Researcher: What surface does this antibody Fv cover on its target, Tail protein X from Pseudomonadota?

Target: MTKRDPINYRVRNGERLDQIIYRHYDIKSDELSDILEFIYVSNPHLAAIKQPFKTPLTIFLPSLPELVKSQGVNLWD

Starting design: VH: QVQLVQSGSEVKKPGASVTVSCKASGYNFENSFLHWVRQAPGQGLEWIGWIAPGNGAANYGQKFEDRVSMTRETSISTAYMELRSLRSDDTAVYYCLTRPRTRGKSFYYWGQGTLVTVSS VL: DIQMTQSPSTLSASVGDRVTITCRASQTIHYSLAWYQQKPGKAPNILIYKASKLANGVPARFSGGGSGTEFTLTISGLQPDDFATYYCQQYLFIPLTFGQGTKVEIK

Predicted structure:
Amino acid sequence: MTKRDPINYRVRNGERLDQIIYRHYDIKSDELSDILEFIYVSNPHLAAIKQPFKTPLTIFLPSLPELVKSQGVNLWD
Amino acid sequence: QVQLVQSGSEVKKPGASVTVSCKASGYNFENSFLHWVRQAPGQGLEWIGWIAPGNGAANYGQKFEDRVSMTRETSISTAYMELRSLRSDDTAVYYCLTRPRTRGKSFYYWGQGTLVTVSS
Amino acid sequence: DIQMTQSPSTLSASVGDRVTITCRASQTIHYSLAWYQQKPGKAPNILIYKASKLANGVPARFSGGGSGTEFTLTISGLQPDDFATYYCQQYLFIPLTFGQGTKVEIK
């Protein structure tokens, strides 16, 4: 995984969350669902928003170390 | 040992409401979304909605938006689904399910199901 | 919403047979597919997650394959306990969606 600084990403019309996450974090496709859940935790407002997204919408994308840390002990079991 | 324990079966008349509870244990309740699905007798599985237990935000299937409410009480790790204005075709087994992330394993755990029967 | 299409709807087989059930997603779900076994009166039991990973305690005769839009569940050496209904489920997109089910019956 590529280390990235946290950003507030301005969504482009028609994007899906999986596309944004896959592109931003440069992750393997079998990691997508796990990372997506953490993004929902970091962006609770997304729970009520249908995809593909419509503008305007901004999504907070934390750094990957922050995402891993927020899982608590589950990652290293 | 993730476990979801649901409330007991219910018999209701058309027009009534039902609330099904789902008590979670074995994981951090606030860190995983909790979903509700149902299965009518002899039928497939139908998603009803989900709730983020950390803040209570919920999203519902279009079919249910005007009749369902999903809530939780984090202090007792319990989620609730209320379905209002019941019809006979709401007769189904209702399930809660969640996918907590553990190292190397990330699959859904299901409650035992709650049969709701709607009959005159 | 992502439509999940299973085939066949019903499958007749004998103990010892190799059976394959297919599941197609209406758009890519990458590896975010689960397979369940369900017996009457019981909750679905997880078999496979991430398209190909066996859940805890699932016999090795069950295997999953595929990615993207096309997926398979294979049972090698069908046992009496395997006569049940099987469902695929995508979990990348909300709402969660399920295939219509495949009933595996004794021939």

Modeller: A mostly helical face, with acidic D34 and E37 between two more hydrophobic patches, L32/L36 and Y40/P44/A47. Those are target residues; binder residues always carry "heavy" or "light", numbered sequentially along each chain. Structures and effects on binding are all computed, from a model's assessment of the interface, rather than measured.

Researcher: Light T28 grazes target R16. Is light T28Y predicted to improve on the starting baseline?

Modeller: No, roughly equal, so the baseline stays. Tyrosine also only brushes R16, suggesting this position is too peripheral for extra bulk to help.

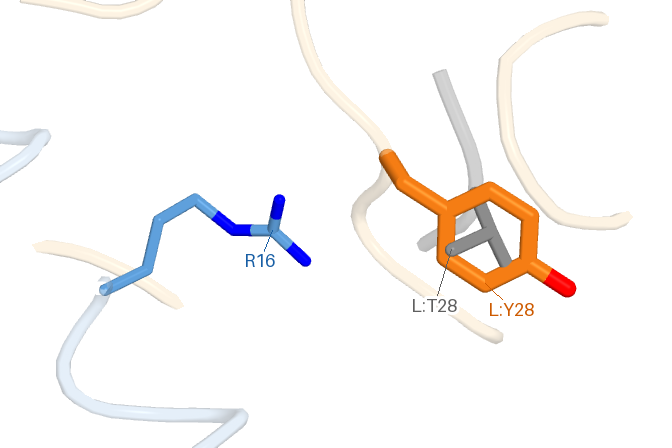
Light T28Y near target R16, with the old side chain gray, the new one orange and target residues blue. Here and below, any dashes link polar atoms that lie close in one sampled model; the description keeps to bonds found in a majority of the models.

Researcher: Heavy T102 has no steady target contact. Is heavy T102N positive, negative or null for predicted affinity?

Modeller: Null, most likely. Asparagine finds no partner either. The pose shifts, and heavy S106 and light K50 lose their bonds to target D34, at no evident cost.

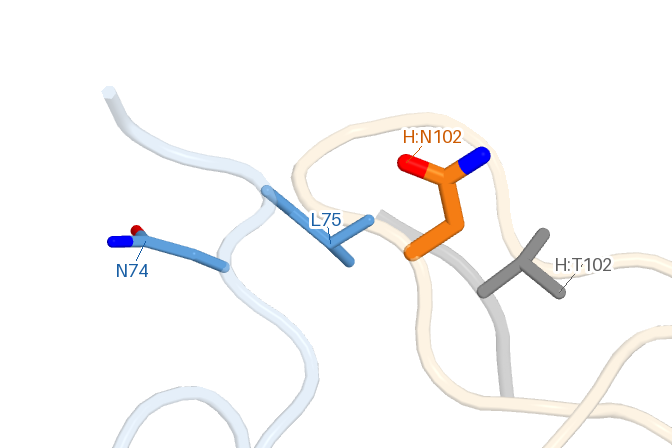
Heavy T102N with target N74 and L75.

Researcher: Heavy R101 lies against target D34 and forms a salt bridge with E37. Is heavy R101F a tighter or looser binder?

Modeller: Tighter in the prediction, and it becomes the baseline. The ring rests on D34, E37 and F38. Burying nonpolar surface probably outweighs the salt bridge, especially with heavy R99 already pairing with both acids.

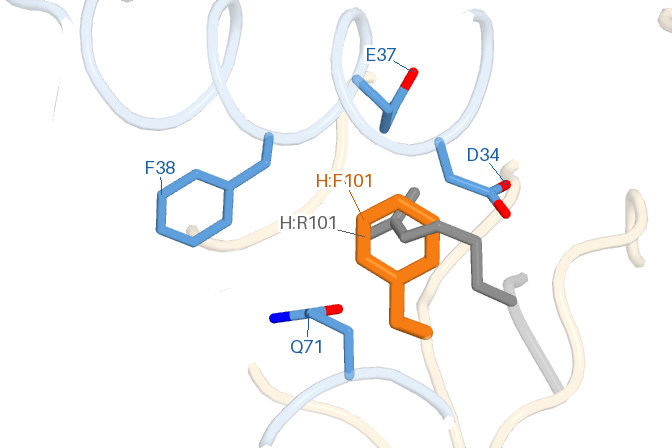
Heavy R101F with target D34, E37 and F38.

Researcher: Heavy A52 sits against target P44. What happens to binding with heavy A52N?

Modeller: It probably deteriorates. Asparagine hardly reaches P44, and heavy N55 loses its hold there too. A small nonpolar group seems to fit the proline better.

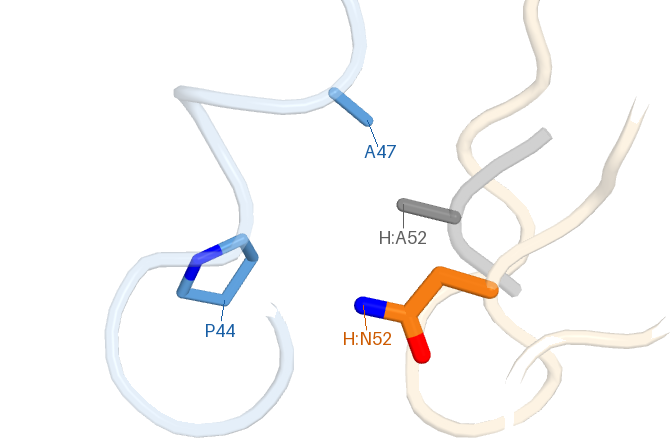
Heavy A52N with target P44 and A47.

Researcher: Heavy N55 also rests on target P44. How would you characterise heavy N55V?

Modeller: Unfavourable: predicted binding suffers. Valine makes no steady contact, heavy A52 leaves P44, and heavy F33 loses contacts with target E37 and A47. Asparagine may support the loop's shape.

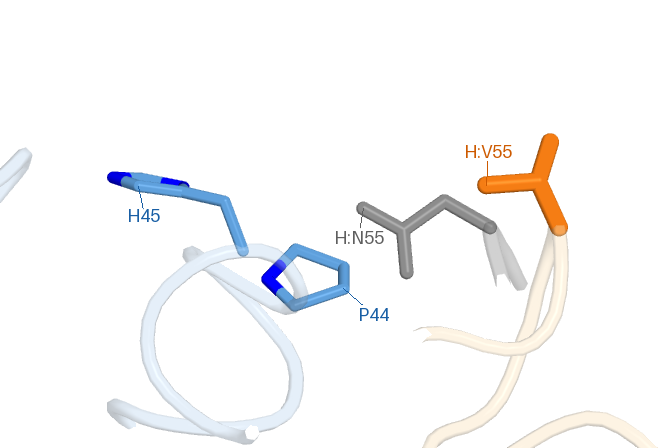
Heavy N55V with target P44 and H45.

Researcher: Light L92 nestles against target L32, S33 and L36. Would dropping light L92D mean missing a better binder?

Modeller: No, predicted binding declines sharply. The model cannot place the binder confidently, plausibly because a charge against two leucines is costly.

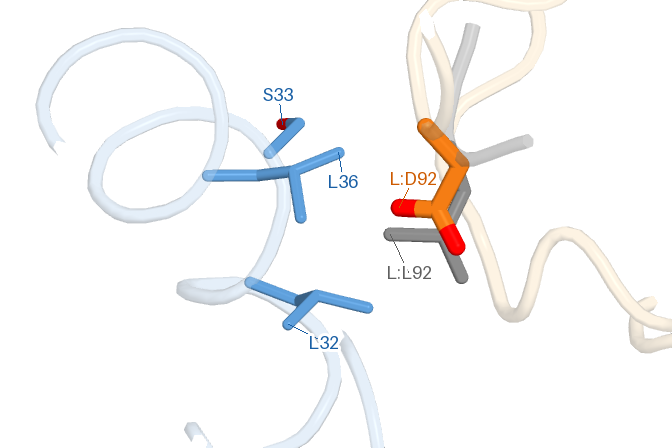
Light L92D with target L32, S33 and L36.

Researcher: Heavy N55 contacts target P44, while heavy G104 skims N74. Is heavy N55S + heavy G104F a predicted improvement?

Modeller: No, a large step backward. Serine only grazes P44, phenylalanine finds no steady partner, and heavy A52 loses P44. Either swap could be responsible.

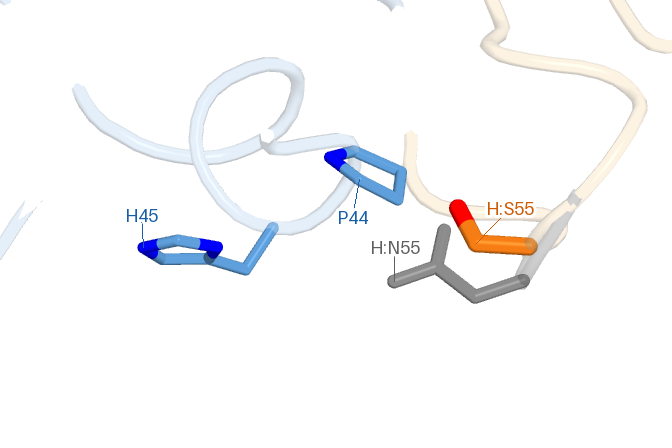
Heavy N55S with target P44 and H45.

Researcher: Light I94 lightly touches target Y40. How do you rate light I94N for predicted affinity?

Modeller: Negative, most likely. Asparagine loses that touch, and heavy A52 comes off target P44. Isoleucine may help seat the binder through its nonpolar bulk.

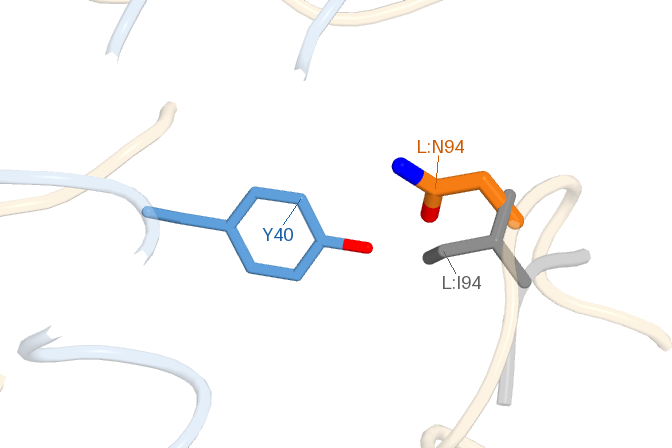
Light I94N with target Y40.

Researcher: Heavy F101 covers target D34, E37 and F38. Is heavy F101L tighter or looser?

Modeller: Neither; predicted affinity about matches the baseline, which keeps phenylalanine. Leucine covers D34 and E37 and reaches V73 instead of F38. Hydrophobic bulk apparently matters more than aromaticity.

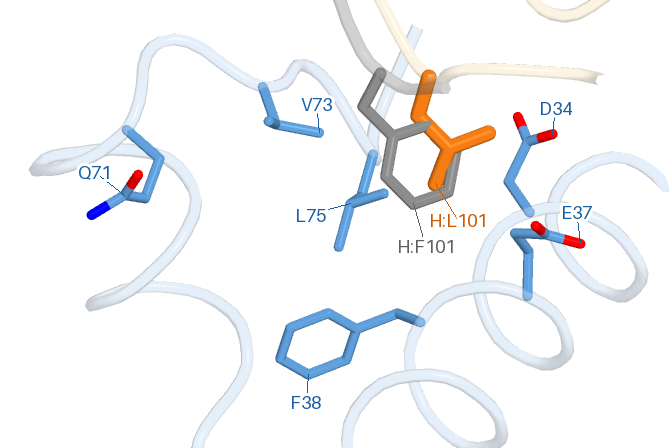
Heavy F101L with target D34, E37, F38 and V73.

Researcher: Heavy S32 brushes target E37 and V41. What does heavy S32G do to binding?

Modeller: Binding probably weakens. Glycine keeps only the faint E37 contact. That small change explains little, though glycine may also loosen the loop.

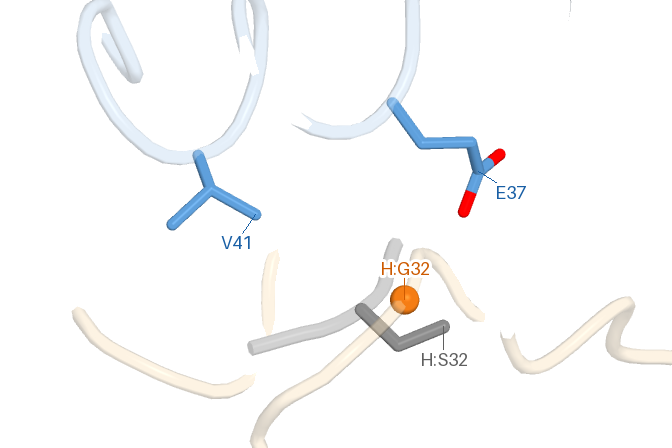
Heavy S32G with target E37 and V41.

Researcher: Light L92 meets target L32, S33 and L36, and light F93 lies on R16 and D18. What is the effect of light L92S + light F93E?

Modeller: Strongly unfavourable for predicted binding, and no reliable pose emerges. Removing two hydrophobic side chains probably unseats this loop, but their shares cannot be separated.

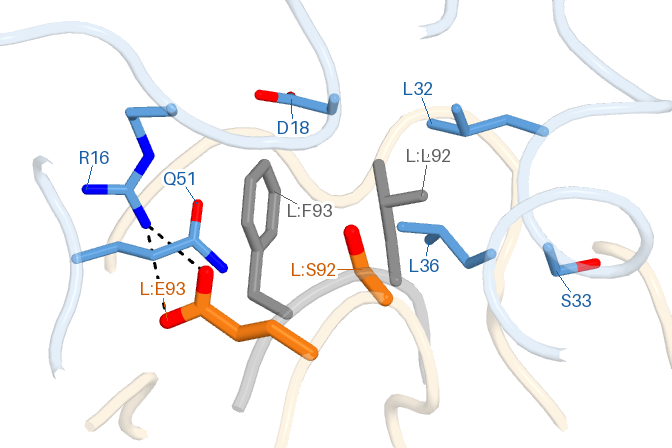
Light L92S + light F93E with target R16, D18, L32, S33 and L36.

Researcher: Back to heavy N55, against target P44. If I set heavy N55Y aside, do I miss a better binder?

Modeller: No, binding is expected to decline. Tyrosine still rests on P44, but heavy A52 no longer does, as with the other replacements here. Asparagine may let both residues fit the proline together.

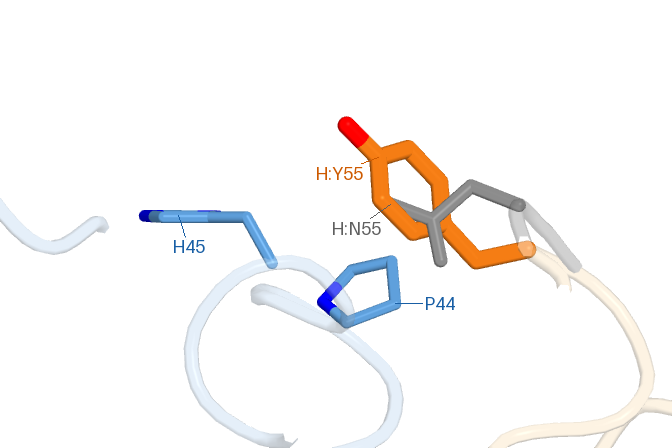
Heavy N55Y with target P44 and H45.

Researcher: Light S32 hydrogen-bonds to target S33. Is light S32F predicted to beat the baseline?

Modeller: No, it falls far behind, and the binder's placement becomes uncertain. Phenylalanine lacks the hydroxyl for that bond and is probably too large for the space.

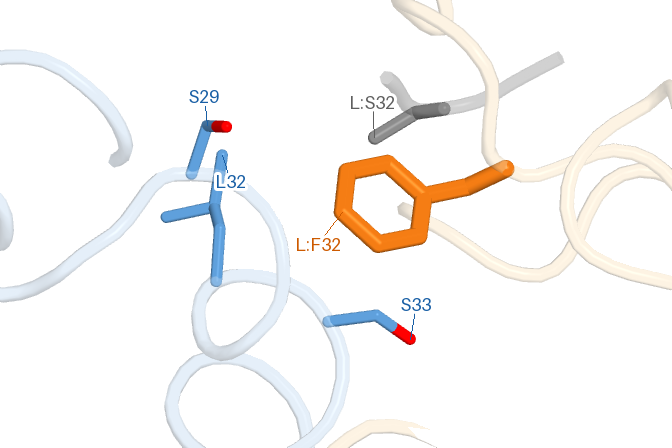
Light S32F with target S29, L32 and S33.

Researcher: Heavy A58 grazes target A47 and A48, and heavy G104 grazes N74. How does heavy A58T + heavy G104F rate for predicted affinity?

Modeller: Strongly negative, most likely. Threonine keeps the faint contacts, phenylalanine makes no steady ones, and heavy A52 loses target P44. Heavy G104F appears in two much poorer designs, making it a suspect, but never appears alone.

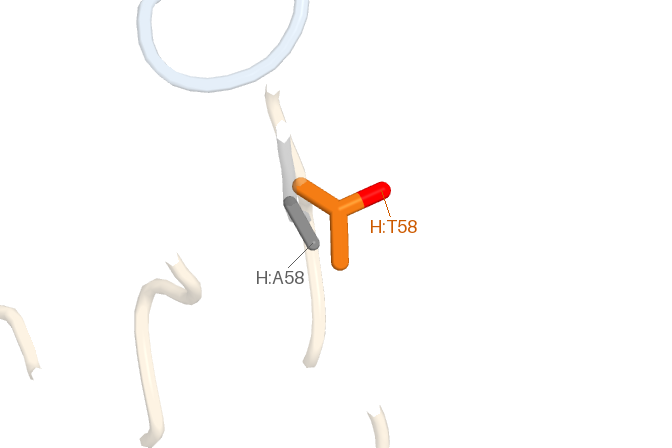
Heavy A58T, with no target residue close enough to be drawn.

Researcher: Heavy F101 lies across target D34, E37 and F38, with heavy G104 just reaching N74. Is heavy F101G + heavy G104D tighter or looser?

Modeller: Looser, by prediction. Neither new residue holds a contact. Lost packing is a plausible cause, though an aspartate near this acidic face could also hurt.

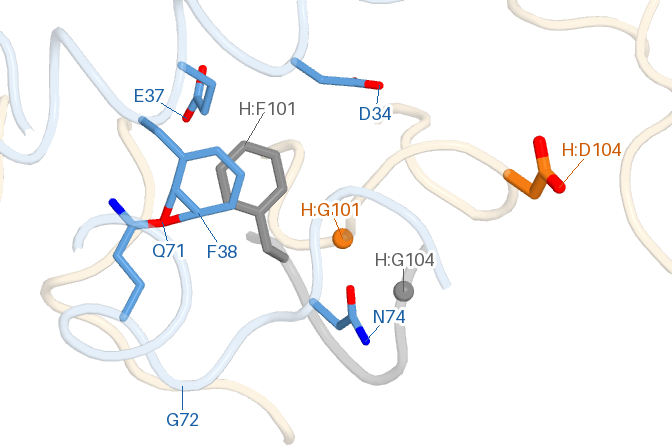
Heavy F101G + heavy G104D with target D34, E37, F38 and N74.

Researcher: Light L92 again, against target L32, S33 and L36: what happens with light L92Y?

Modeller: Binding probably deteriorates a great deal. Tyrosine hydrogen-bonds to D18 and keeps L32 but gives up S33 and L36, while heavy F33 loses its backbone bond to target E37. Since charged and small polar replacements also accompany large drops, leucine's shape and hydrophobicity both seem to count.

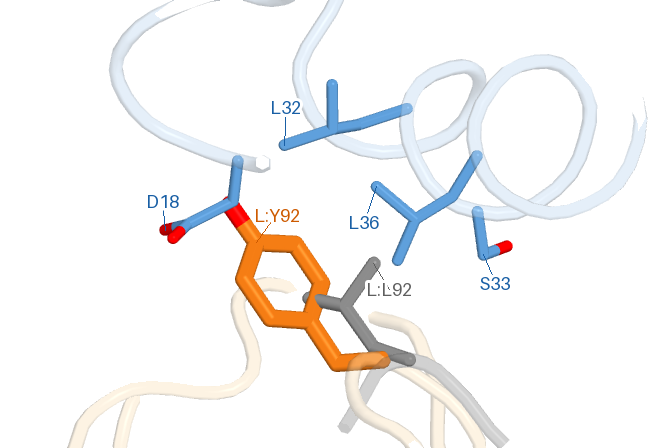
Light L92Y with target D18, L32, S33 and L36.

Researcher: Heavy F33 touches target Y40, V41 and A47, and its backbone bonds to E37. Heavy R103 just reaches target D77. How would you characterise heavy F33L + heavy R103G?

Modeller: Strongly favourable: predicted binding improves greatly, and this becomes the baseline. Leucine keeps the backbone bond and sits against E37 and Y40; glycine has no steady contact. Light K50 gains a hydrogen bond to target D30's backbone, while light L92 loses L36. A smaller side chain or a more flexible loop may let the binder settle better, but neither swap can be credited alone.

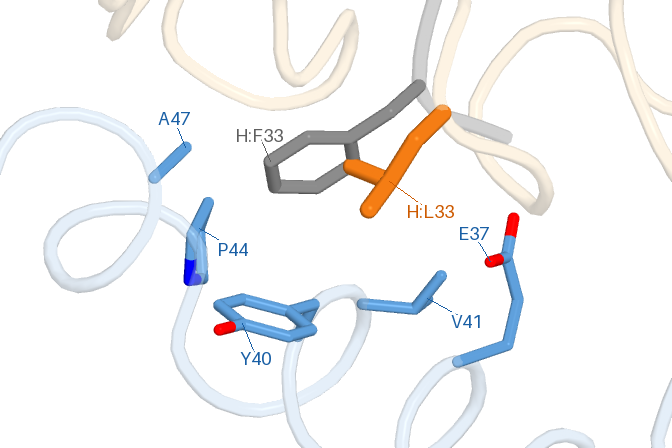
Heavy F33L with target E37, Y40, V41 and A47.

Researcher: Which design is best overall?

Modeller: The one carrying heavy F33L + heavy R101F + heavy R103G. It is predicted to bind far better than the start, with a confidently modelled interface.

Final design: VH: QVQLVQSGSEVKKPGASVTVSCKASGYNFENSLLHWVRQAPGQGLEWIGWIAPGNGAANYGQKFEDRVSMTRETSISTAYMELRSLRSDDTAVYYCLTRPFTGGKSFYYWGQGTLVTVSS VL: DIQMTQSPSTLSASVGDRVTITCRASQTIHYSLAWYQQKPGKAPNILIYKASKLANGVPARFSGGGSGTEFTLTISGLQPDDFATYYCQQYLFIPLTFGQGTKVEIK

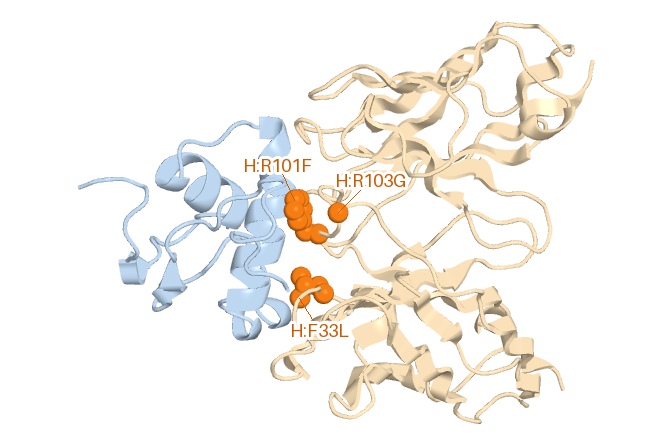
The final complex, with the target pale blue, the binder pale orange and the changed side chains as orange spheres.

Researcher: So what does this target want from a binder?

Modeller: The predictions favour a mix of charge pairing and well-fitted nonpolar packing. In the final model, heavy R99 forms salt bridges with target D34 and E37, and light K50 with D34. Heavy S106 hydrogen-bonds to D34, and heavy S32 to E37. Beside those acids, heavy position 101 does better with phenylalanine or leucine than with another arginine.

At one end, the predictions favour light L92 against target L32 and a small hydroxyl at light S32 for target S33, with light F93 lying on R16 and D18. At the other, heavy L33 and heavy W50 cover target Y40, while heavy A52 and heavy N55 fit P44.

They argue against charge or an aromatic ring at light 92, bulk at light 32, polarity at light 94, glycine at heavy 32, and disturbing the pair on P44. Less certainly, they favour keeping glycine at heavy 104.